The target was an MFS transporter from Pseudomonadota, a member of a large family of membrane proteins that carry small solutes; the chain modelled may be one domain of it.

Target sequence: PFPLRMGALHDVTQAPFEDLLVRDPPAPGAGPVAVELSYRIRSEEAEKFLAAVTLLKAPRQRDGATFWRIYRDLGDPSRYLERFIVTSWADYLHQRSRATLADQALEAQLREHLVTGEAPTTQHYIAER

The binder was an 87-residue minibinder, and the first template was the starting design.

Starting design: DDDDDDDEEDKRLYYIVYILFQIAFFYLDELKQDFVNFLKKAKEGGGSEEDRAIAEEYQAEIQFFKNLLDFLLPLMEKIEEIRRERQ

A model of the two together, with the target as the first chain:
Amino acid sequence: PFPLRMGALHDVTQAPFEDLLVRDPPAPGAGPVAVELSYRIRSEEAEKFLAAVTLLKAPRQRDGATFWRIYRDLGDPSRYLERFIVTSWADYLHQRSRATLADQALEAQLREHLVTGEAPTTQHYIAER
Amino acid sequence: DDDDDDDEEDKRLYYIVYILFQIAFFYLDELKQDFVNFLKKAKEGGGSEEDRAIAEEYQAEIQFFKNLLDFLLPLMEKIEEIRRERQ
């Protein structure tokens, strides 16, 4: 049972592990943290993508995100940026641990609108002042 | 001296626990995705007794890793608290 389920996991598209693992993690209480997810979207999918990504706002806010917004890149109209602020590094890590299956299903639907083979990328920034 | 060695060891411990947290999170994330896909297929097939048993196994494994993450995060916080108190 366990090995068979692990095999099936390889068939699901996910953000690369490298994006999830920051090189220099701050102390748990450090913050605020800006989280930026970049998406490449087929032009015919833009409205469906915007509807789908907006459904992720509530889960992000449940876990402490503020200033949530989706932006279109004016220099590359195929790209969109989801950006939000979390008060501390610990709050951000808690967001990751509290995701429900319903949240995961929303993430899966969102990925249906991405350019094939173009997984979202994630960047993390810590406030210095 | 001994305080510098202890602080360096605690920094390494923090990083190790952080890596374990991210590995557990990554596995949990992939497991949830697999379960979502499994549930879609089971719903299309009418939902057999075998499907229910498999779903229960997914749920147990997911809960185990959620509990692991809920343990590792306070552990990271405790390590940093110890380092601060050494000041």
């Amino acid at each position: 049972p366990f090995p068979l389920r692990m095999g099936a996991l390889h068939d699901v598209t996910q953000a690369p592990f490298e994006d999830l693992l920051v090189r220099d993690p701050p102390a748990p209480g450090a913050g605020p943290v800006a989280v930026e997810l970049s998406y490449r979207i087929r032009s015919e999918e833009a409205e469906k993508f915007l509807a789908a990504v907006t459904l992720l706002k509530a889960p992000r806010q449940r876990d402490g995100a503020t200033f949530w917004r989706i932006y279109r890149d004016l220099g590359d109209p195929s790209r969109y940026l989801e950006r939000f602020i979390v008060t501390s590094w610990a709050d951000y890590l808690h967001q990751r641990s509290r995701a429900t299956l319903a949240d995961q299903a929303l993430e899966a639907q969102l990925r249906e609108h991405l350019v094939t083979g173009e997984a979202p990328t994630t960047q993390h920034y810590i406030a210095e002042r | 001296d001994d305080d510098d060695d202890d602080d360096e060891e605690d920094k390494r411990l923090y990083y190790i626990v952080y890596i374990l947290f991210q590995i557990a999170f990554f596995y949990l994330d992939e497991l949830k995705q697999d379960f979502v896909n499994f549930l879609k297929k089971a719903k299309e097939g009418g939902g057999s007794e075998e499907d229910r048993a498999i779903a229960e196994e997914y749920q147990a494994e997911i809960q185990f890793f959620k509990n692991l993450l809920d343990f590792l995060l306070p552990l990271m916080e405790k390590i940093e608290e110890i380092r601060r108190e050494r000041q």

Two binder helices lay against the target. Helix 1 carried most of the interface. Near its beginning, Tyr14, Tyr15 and Tyr18 sat on a target loop rich in proline (Pro25, Pro26, Pro28), and Tyr18 also reached the target's Leu21, Val22 and Trp89. Further along, Phe21, Gln22, Phe25 and Phe26 met the target's Phe17, Leu20, Leu93 and Arg96, and Lys32, Phe35 and Val36 lay by its Leu101, Gln104 and Ala105. Helix 2 added Leu69, Leu73 and Met76 beside the target helix containing Leu93, His94 and Ser97. All structures and outcomes described here were computed, by predicting each complex and scoring its interface, and none was measured. Whether any of these designs binds in reality is unknown.

Each mutant below was built on the template, the best design up to that point, and compared with it.

**F25V + E61D + L69F**

In the template, Phe25 on helix 1 touched the target's Leu20 and Arg96. On helix 2, Glu61 touched Phe2 and formed a salt bridge with Arg5, while Leu69 lay against Ser97. The triple mutant was predicted to show essentially unchanged binding, and the template was kept. Val25 still met Arg96 but not Leu20, Asp61 lost its target contacts, and Phe69 stayed on Ser97. The shorter acid probably could not reach Arg5, a loss that appeared to cost little in this combination.

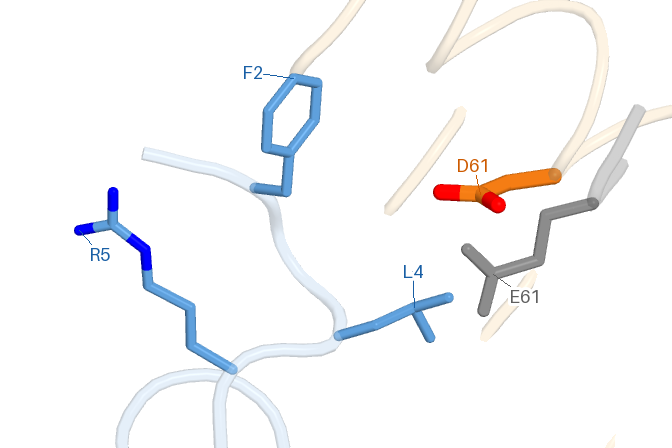
Close-up of E61D, with the old side chain in gray, the new one in orange and the target's Phe2, Leu4 and Arg5 in blue. Only one of the repeated predictions is pictured each time, with dashes for its possible hydrogen bonds; the description keeps to bonds found in a majority of the models.

**Y18F + D70Y + L73W + M76V**

Tyr18, on helix 1, contacted the target's Leu21, Val22, Pro25 and Trp89 and hydrogen-bonded to the backbone of Val22. The other three sites were on helix 2: Asp70 lay at the edge of the interface near Ser97, Leu73 touched Ala90, Leu93 and His94, and Met76 touched Leu93. With these four substitutions made, binding to the target was predicted to be far poorer, and the template was kept. The complex was not placed reliably, so no new contacts could be read. Loss of the Tyr18 hydroxyl and the bulk of Trp73 are both plausible causes, but the mutant does not separate them.

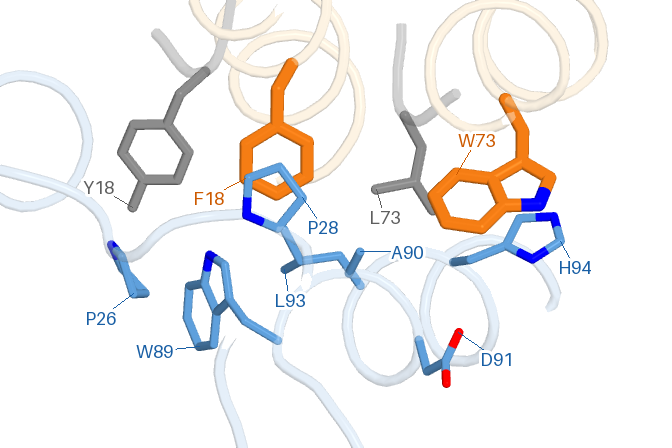
Close-up of Y18F and L73W, with the target's Pro26, Pro28, Trp89, Ala90, Asp91, Leu93 and His94.

**Q33Y + K66E + M76Y**

Gln33 on helix 1 touched the target's Ala108. On helix 2, Lys66 hydrogen-bonded to the backbone of Ser97, and Met76 touched Leu93. Following these substitutions, the complex with the target was computed to be less stable, and the template was kept. The predicted placement was again too uncertain to assign contacts. Reversing the charge at position 66 may have disfavored its former hydrogen bond, although the two new tyrosines could equally have contributed.

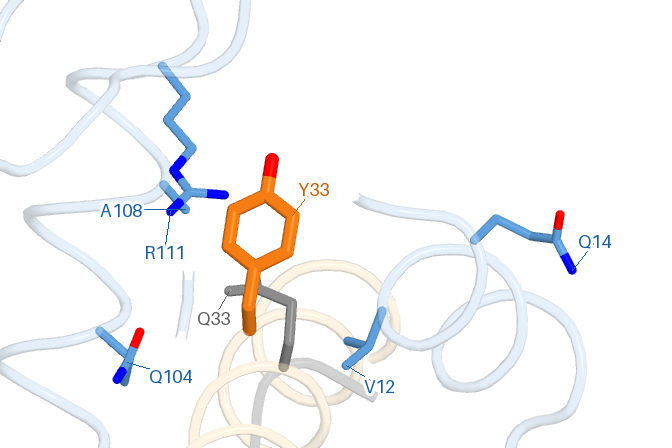
Close-up of Q33Y, with the target's Val12, Gln14, Gln104, Ala108 and Arg111.

**F25N**

This single substitution returned to Phe25, which touched the target's Leu20 and Arg96. The F25N mutant was predicted to show improved binding to the target, and it became the new template. Asn25 kept the contact with Arg96 and gave up the one with Leu20; nearby, Val36 gained Leu101 while Leu73 lost Leu93. A small polar side chain may simply suit the surroundings of a charged arginine better than a large aromatic ring.

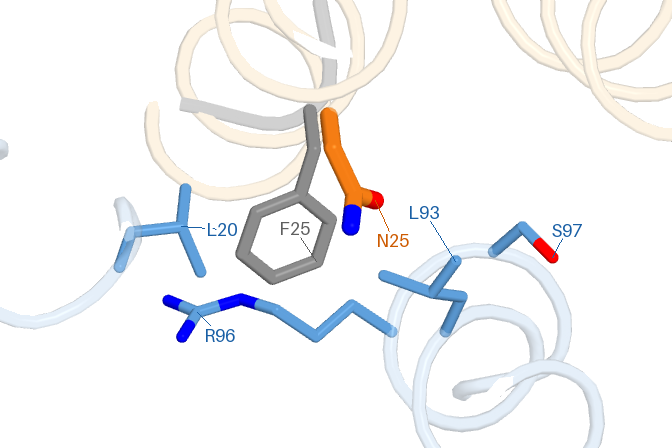
Close-up of F25N, with the target's Leu20, Leu93, Arg96 and Ser97.

**Q22V**

Gln22, on helix 1, hydrogen-bonded to the backbone of the target's Leu20 and touched Leu21. If Q22V was made, binding to the target was predicted to be comparable, and the template was kept. Val22 touched Phe17, Leu20 and Leu21, and the neighboring Phe21 and Asn25 also gained Leu20. Against this, Tyr18 lost its contact with Val22 of the target and Lys32 lost a hydrogen bond. The added nonpolar contact probably offset the loss of polar ones.

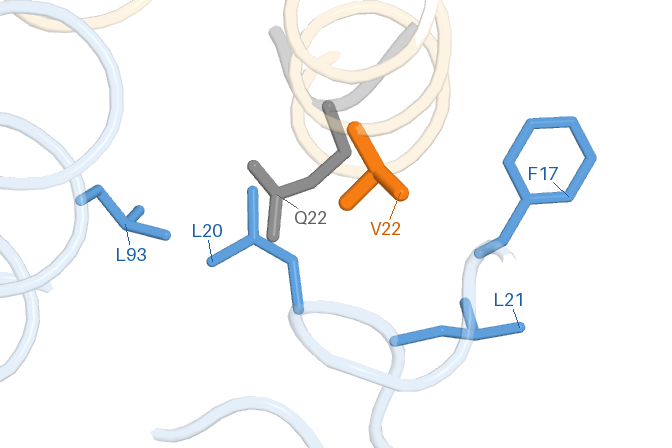
Close-up of Q22V, with the target's Phe17, Leu20, Leu21 and Leu93.

**K32M + V36L + L73I + E77Y**

On helix 1, Lys32 hydrogen-bonded to the backbone of the target's Arg96 and Ala99 and touched Leu101 and Gln104, while Val36 touched Leu101, Gln104 and Ala105. On helix 2, Leu73 met His94 and Glu77 met Pro28. Following the four substitutions, the complex with the target was predicted to be more stable, and this mutant became the new template. Met32 lay against Thr100, Leu101 and Gln104, Leu36 kept all the contacts of Val36, Ile73 regained Leu93, and Tyr77 added Gly29 and Ala90 to Pro28. Greater nonpolar contact is the likely common thread, but the gain cannot be assigned to any one substitution.

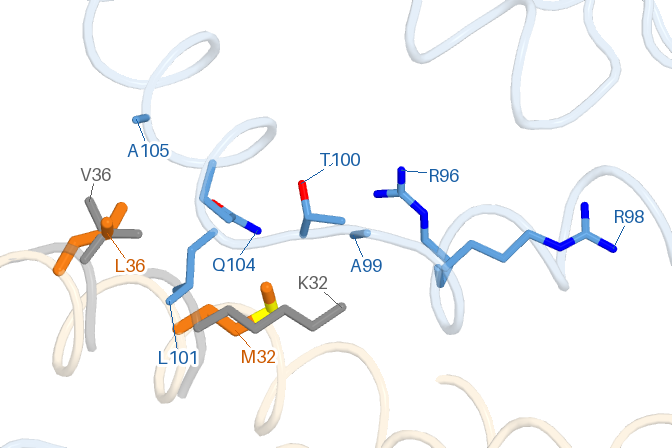
Close-up of K32M and V36L, with the target's Arg96, Arg98, Ala99, Thr100, Leu101, Gln104 and Ala105.

**F21M + L69S + D70Y**

Phe21 on helix 1 touched the target's Leu93. On helix 2, Leu69 touched Arg96 and Ser97, and Asp70 hydrogen-bonded to Ser97. The triple mutant was predicted to show unchanged binding to the target, and the template was kept. Met21 stayed on Leu93, Ser69 formed a hydrogen bond with Ser97, and Tyr70 moved to His94. The hydrogen bond to Ser97 was thus lost at one position and replaced at the next, which may be why little changed.

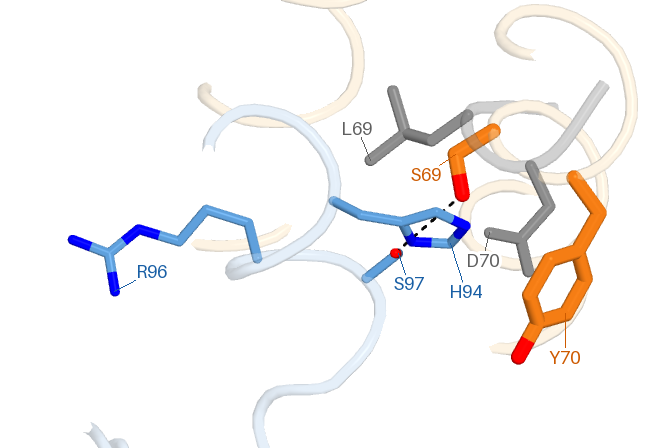
Close-up of D70Y and L69S, with the target's His94, Arg96 and Ser97.

**F65Y**

Phe65, on helix 2, touched the target's Phe2 near the beginning of the target chain. With F65Y made, binding to the target was expected to be comparable, and the template was kept. Tyr65 made no lasting contact with the target. The contact with Phe2 therefore seems to have contributed little.

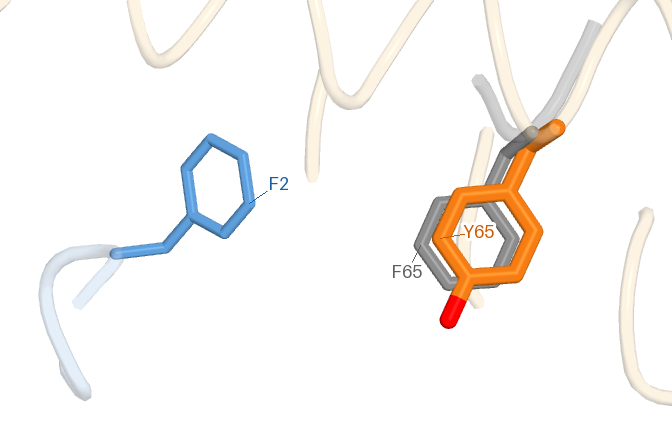
Close-up of F65Y, with the target's Phe2.

**Q33E + L69M**

Gln33 on helix 1 now sat only at the margin of the target's Gln104 and Arg111, and Leu69 on helix 2 touched Arg96 and Ser97. Following Q33E + L69M, the complex with the target was computed to be more stable, and this mutant became the new template. Glu33 formed a salt bridge with Arg111, and Met69 kept both contacts of Leu69. The new pairing of opposite charges is a likely source of the gain, though L69M was not tested apart from it.

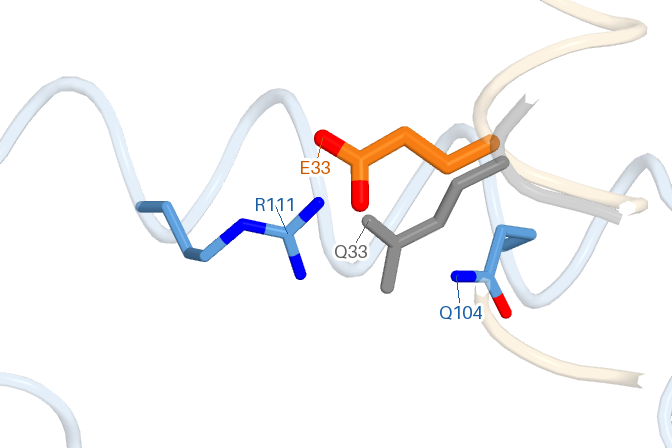
Close-up of Q33E, with the target's Gln104 and Arg111.

**L36K**

Leu36, on helix 1, touched the target's Leu101, Gln104 and Ala105. The L36K mutant was predicted to show reduced binding to the target, and the template was kept. Lys36 retained only a marginal approach to Gln104, and Lys66 lost a hydrogen bond to the backbone of Ser97. A charged side chain probably cannot replace the nonpolar contact with Leu101 and Ala105.

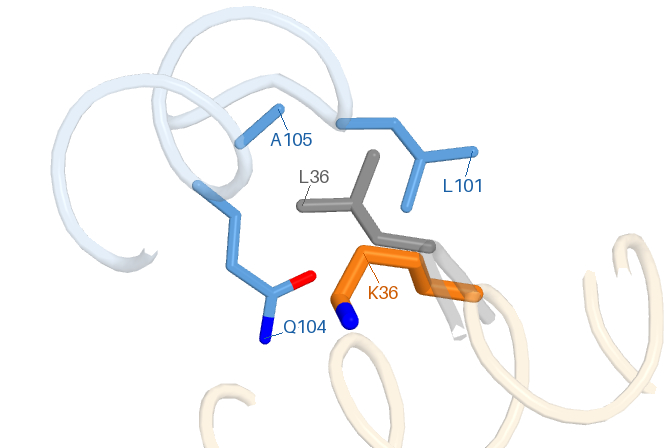
Close-up of L36K, with the target's Leu101, Gln104 and Ala105.

**F26Y + L36F + Y58F + Y77S**

On helix 1, Phe26 touched the target's Phe17 and Leu20, and Leu36 touched Leu101, Gln104 and Ala105. On helix 2, Tyr58 lay at the edge near Arg5, and Tyr77 touched Pro28 and Ala90. With the four substitutions made, binding to the target was predicted to be poorer, and the template was kept. Tyr26 kept its contacts, Phe36 exchanged Leu101 for Ala108, Phe58 touched Phe2, and Ser77 kept only Pro28. The smaller, polar Ser77 and the loss of Leu101 by Phe36 may both have counted, but their shares are unresolved.

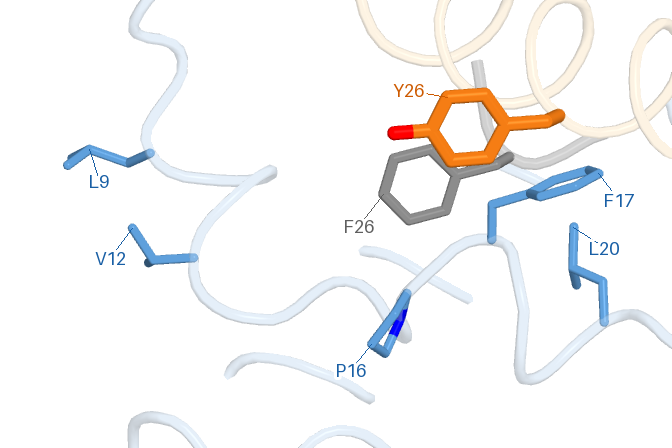
Close-up of F26Y, with the target's Leu9, Val12, Pro16, Phe17 and Leu20.

**F21Q + Q22E + Y58I + E61K**

Phe21 touched the target's Leu93 and Arg96, and Gln22 touched Phe17, Leu20 and Leu21 and hydrogen-bonded to the backbone of Leu20. On helix 2, Tyr58 sat near Arg5 and Glu61 touched Phe2. Following these substitutions, the complex with the target was predicted to be about equally stable, and the template was kept. Gln21 hydrogen-bonded to Arg96, Glu22 formed a salt bridge with the same arginine, Ile58 touched Leu4, and Lys61 made no lasting contact. New polar bonds to Arg96 probably balanced the nonpolar contact given up.

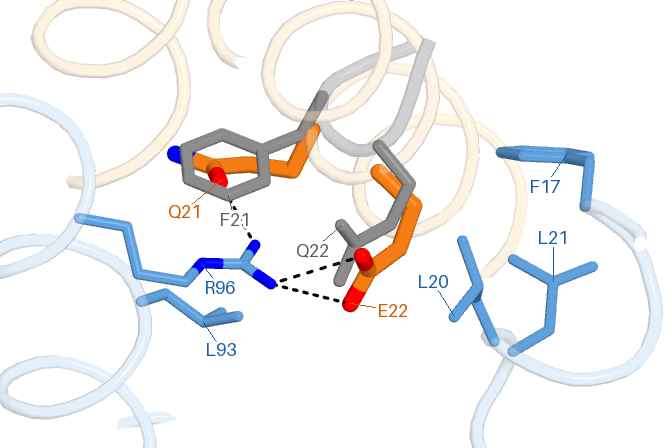
Close-up of Q22E and F21Q, with the target's Phe17, Leu20, Leu21, Leu93 and Arg96.

**Y18H + F21V + E61R + M69R**

Tyr18 still held the target's Leu21, Val22, Pro25 and Trp89, with its hydrogen bond to the backbone of Val22. Phe21 touched Leu93 and Arg96, Glu61 touched Phe2, and Met69 touched Arg96 and Ser97. The quadruple mutant was predicted to show much reduced binding to the target, and the template was kept. The binder shifted on the target: His18 lost Leu21 and bonded to Trp89 instead of Val22, Val21 kept only Leu93, Arg61 made no lasting contact, and Arg69 turned to His94 and Ser97. Placing positive charge near the target's Arg96 may have been unfavorable, but the cause cannot be isolated.

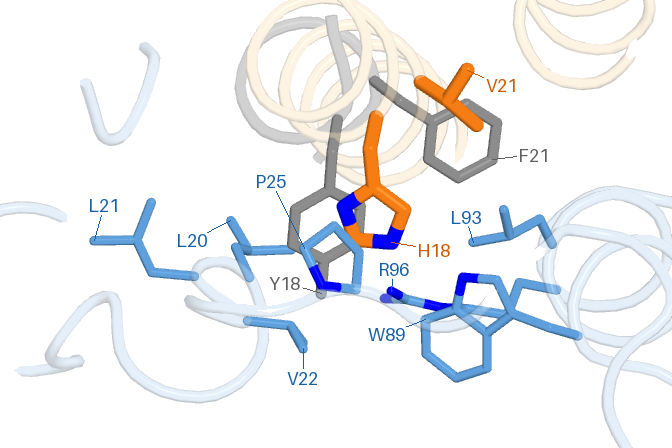
Close-up of Y18H and F21V, with the target's Leu20, Leu21, Val22, Pro25, Trp89, Leu93 and Arg96.

**Y18F + L28P + E80K**

Tyr18 made the contacts just described for the template. Leu28, also on helix 1, only approached the target's Arg96, and Glu80 on helix 2 touched Ala27 and Pro28. With these substitutions made, binding to the target was expected to be far poorer, and the template was kept. No reliable placement was obtained, so the new contacts are unknown. Proline within a helix usually disrupts it, which is a probable contributor alongside the lost Tyr18 hydroxyl.

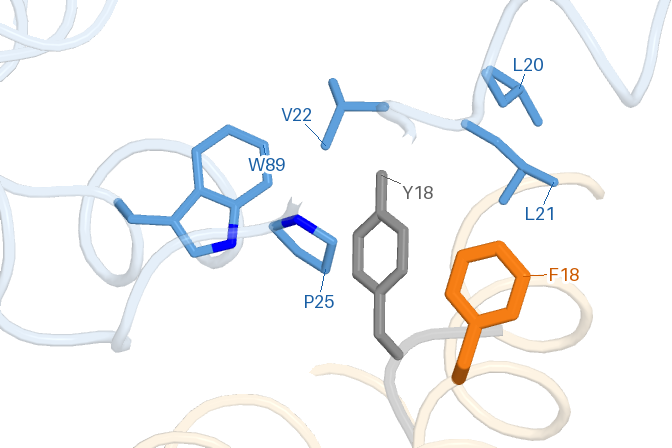
Close-up of Y18F, laid onto the earlier design's pose, with the target's Leu20, Leu21, Val22, Pro25 and Trp89.

**Q22V + L28K + D29Q**

Gln22 touched the target's Phe17, Leu20 and Leu21 and hydrogen-bonded to the backbone of Leu20. Leu28 only approached Arg96, and Asp29 only approached Gln104. Following the three substitutions, the complex with the target was predicted to be more stable, and this mutant became the new template. Val22 kept its three nonpolar contacts, Lys28 hydrogen-bonded to the backbone of Ser97 and Ala99, and Gln29 remained peripheral. Since Q22V alone had made little difference on an earlier template, the new bonds of Lys28 are the likelier source of the gain, though not a proven one.

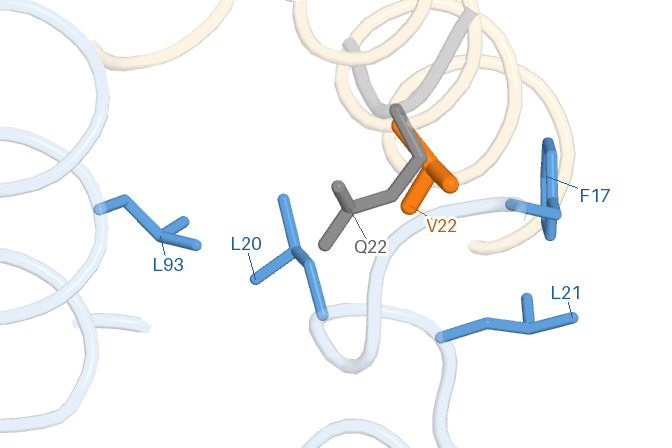
Close-up of Q22V, with the target's Phe17, Leu20, Leu21 and Leu93.

**N25G + E30K + E33P + L36A**

All four sites were on helix 1. Asn25 touched the target's Leu20, Glu30 made no lasting contact, Glu33 bonded to Gln104 and Arg111, and Leu36 touched Leu101, Gln104 and Ala105. The quadruple mutant was predicted to show much reduced binding to the target, and the template was kept. Gly25, Lys30 and Ala36 made only marginal contacts, Pro33 touched Val12 in place of the salt bridge, and Tyr18 lost its bond to the backbone of Val22. Glycine and proline both tend to weaken helices, which probably added to the lost contacts.

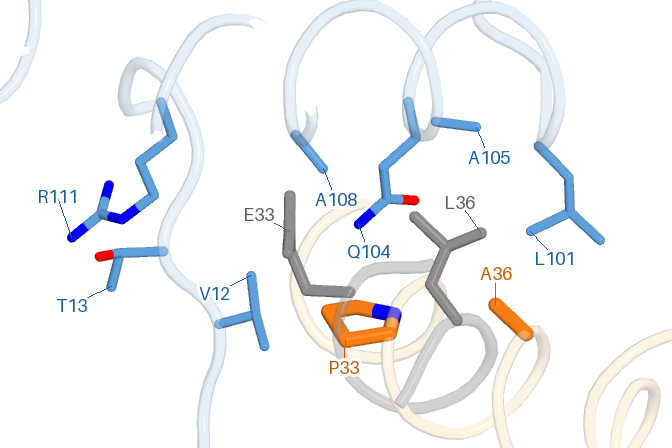
Close-up of E33P and L36A, with the target's Val12, Thr13, Leu101, Gln104, Ala105, Ala108 and Arg111.

**The best design and what this target wants from a binder**

The best design overall was the Q22V + L28K + D29Q mutant, which also carried F25N, K32M, V36L, L73I, E77Y, Q33E and L69M. It was predicted to bind far better than the starting design.

Final design: DDDDDDDEEDKRLYYIVYILFVIANFYKQELMEDFLNFLKKAKEGGGSEEDRAIAEEYQAEIQFFKNLMDFLIPLMYKIEEIRRERQ

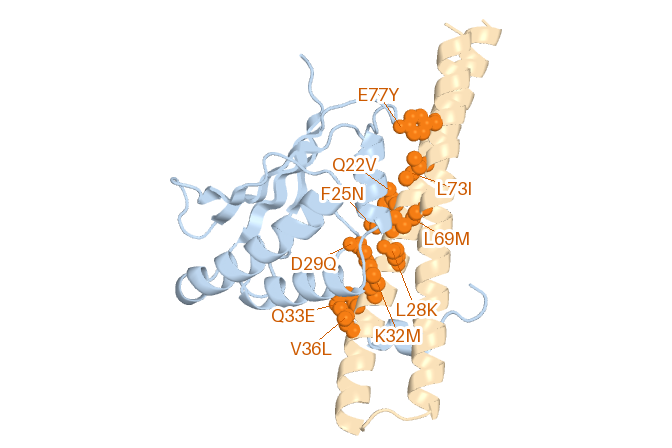
The whole final complex, with the target in pale blue, the binder in pale orange and the side chains that differ from the start as orange spheres.

The predictions favor a first helix that does most of the work. At its beginning, tyrosines suit the target's proline-rich loop. Tyr18 is best left alone: every mutant that changed it fared far worse, although always alongside other substitutions. Position 22 tolerated glutamine, valine and glutamate beside Phe17 and Leu21, while position 25 favored asparagine over phenylalanine.

Farther along, position 36 calls for a medium-sized nonpolar side chain against Leu101 and Ala105. Lysine there was unfavorable on its own, and phenylalanine and alanine appeared only in poorer mutants. Glutamate at 33, facing Arg111, and lysine at 28, reaching the backbone of Ser97 and Ala99, accompanied gains, as did methionine at 32.

The second helix favors nonpolar side chains at 69 and 73, near Leu93, His94 and Arg96, and tyrosine at 77 against Pro28 and Ala90, though none of these was tested alone. Position 69 was forgiving, but arginine there coincided with a large loss. Positions 61 and 65, near the beginning of the target chain, appear to matter little. Proline or glycine within helix 1, and charge set against the nonpolar patch at Leu101, are best avoided.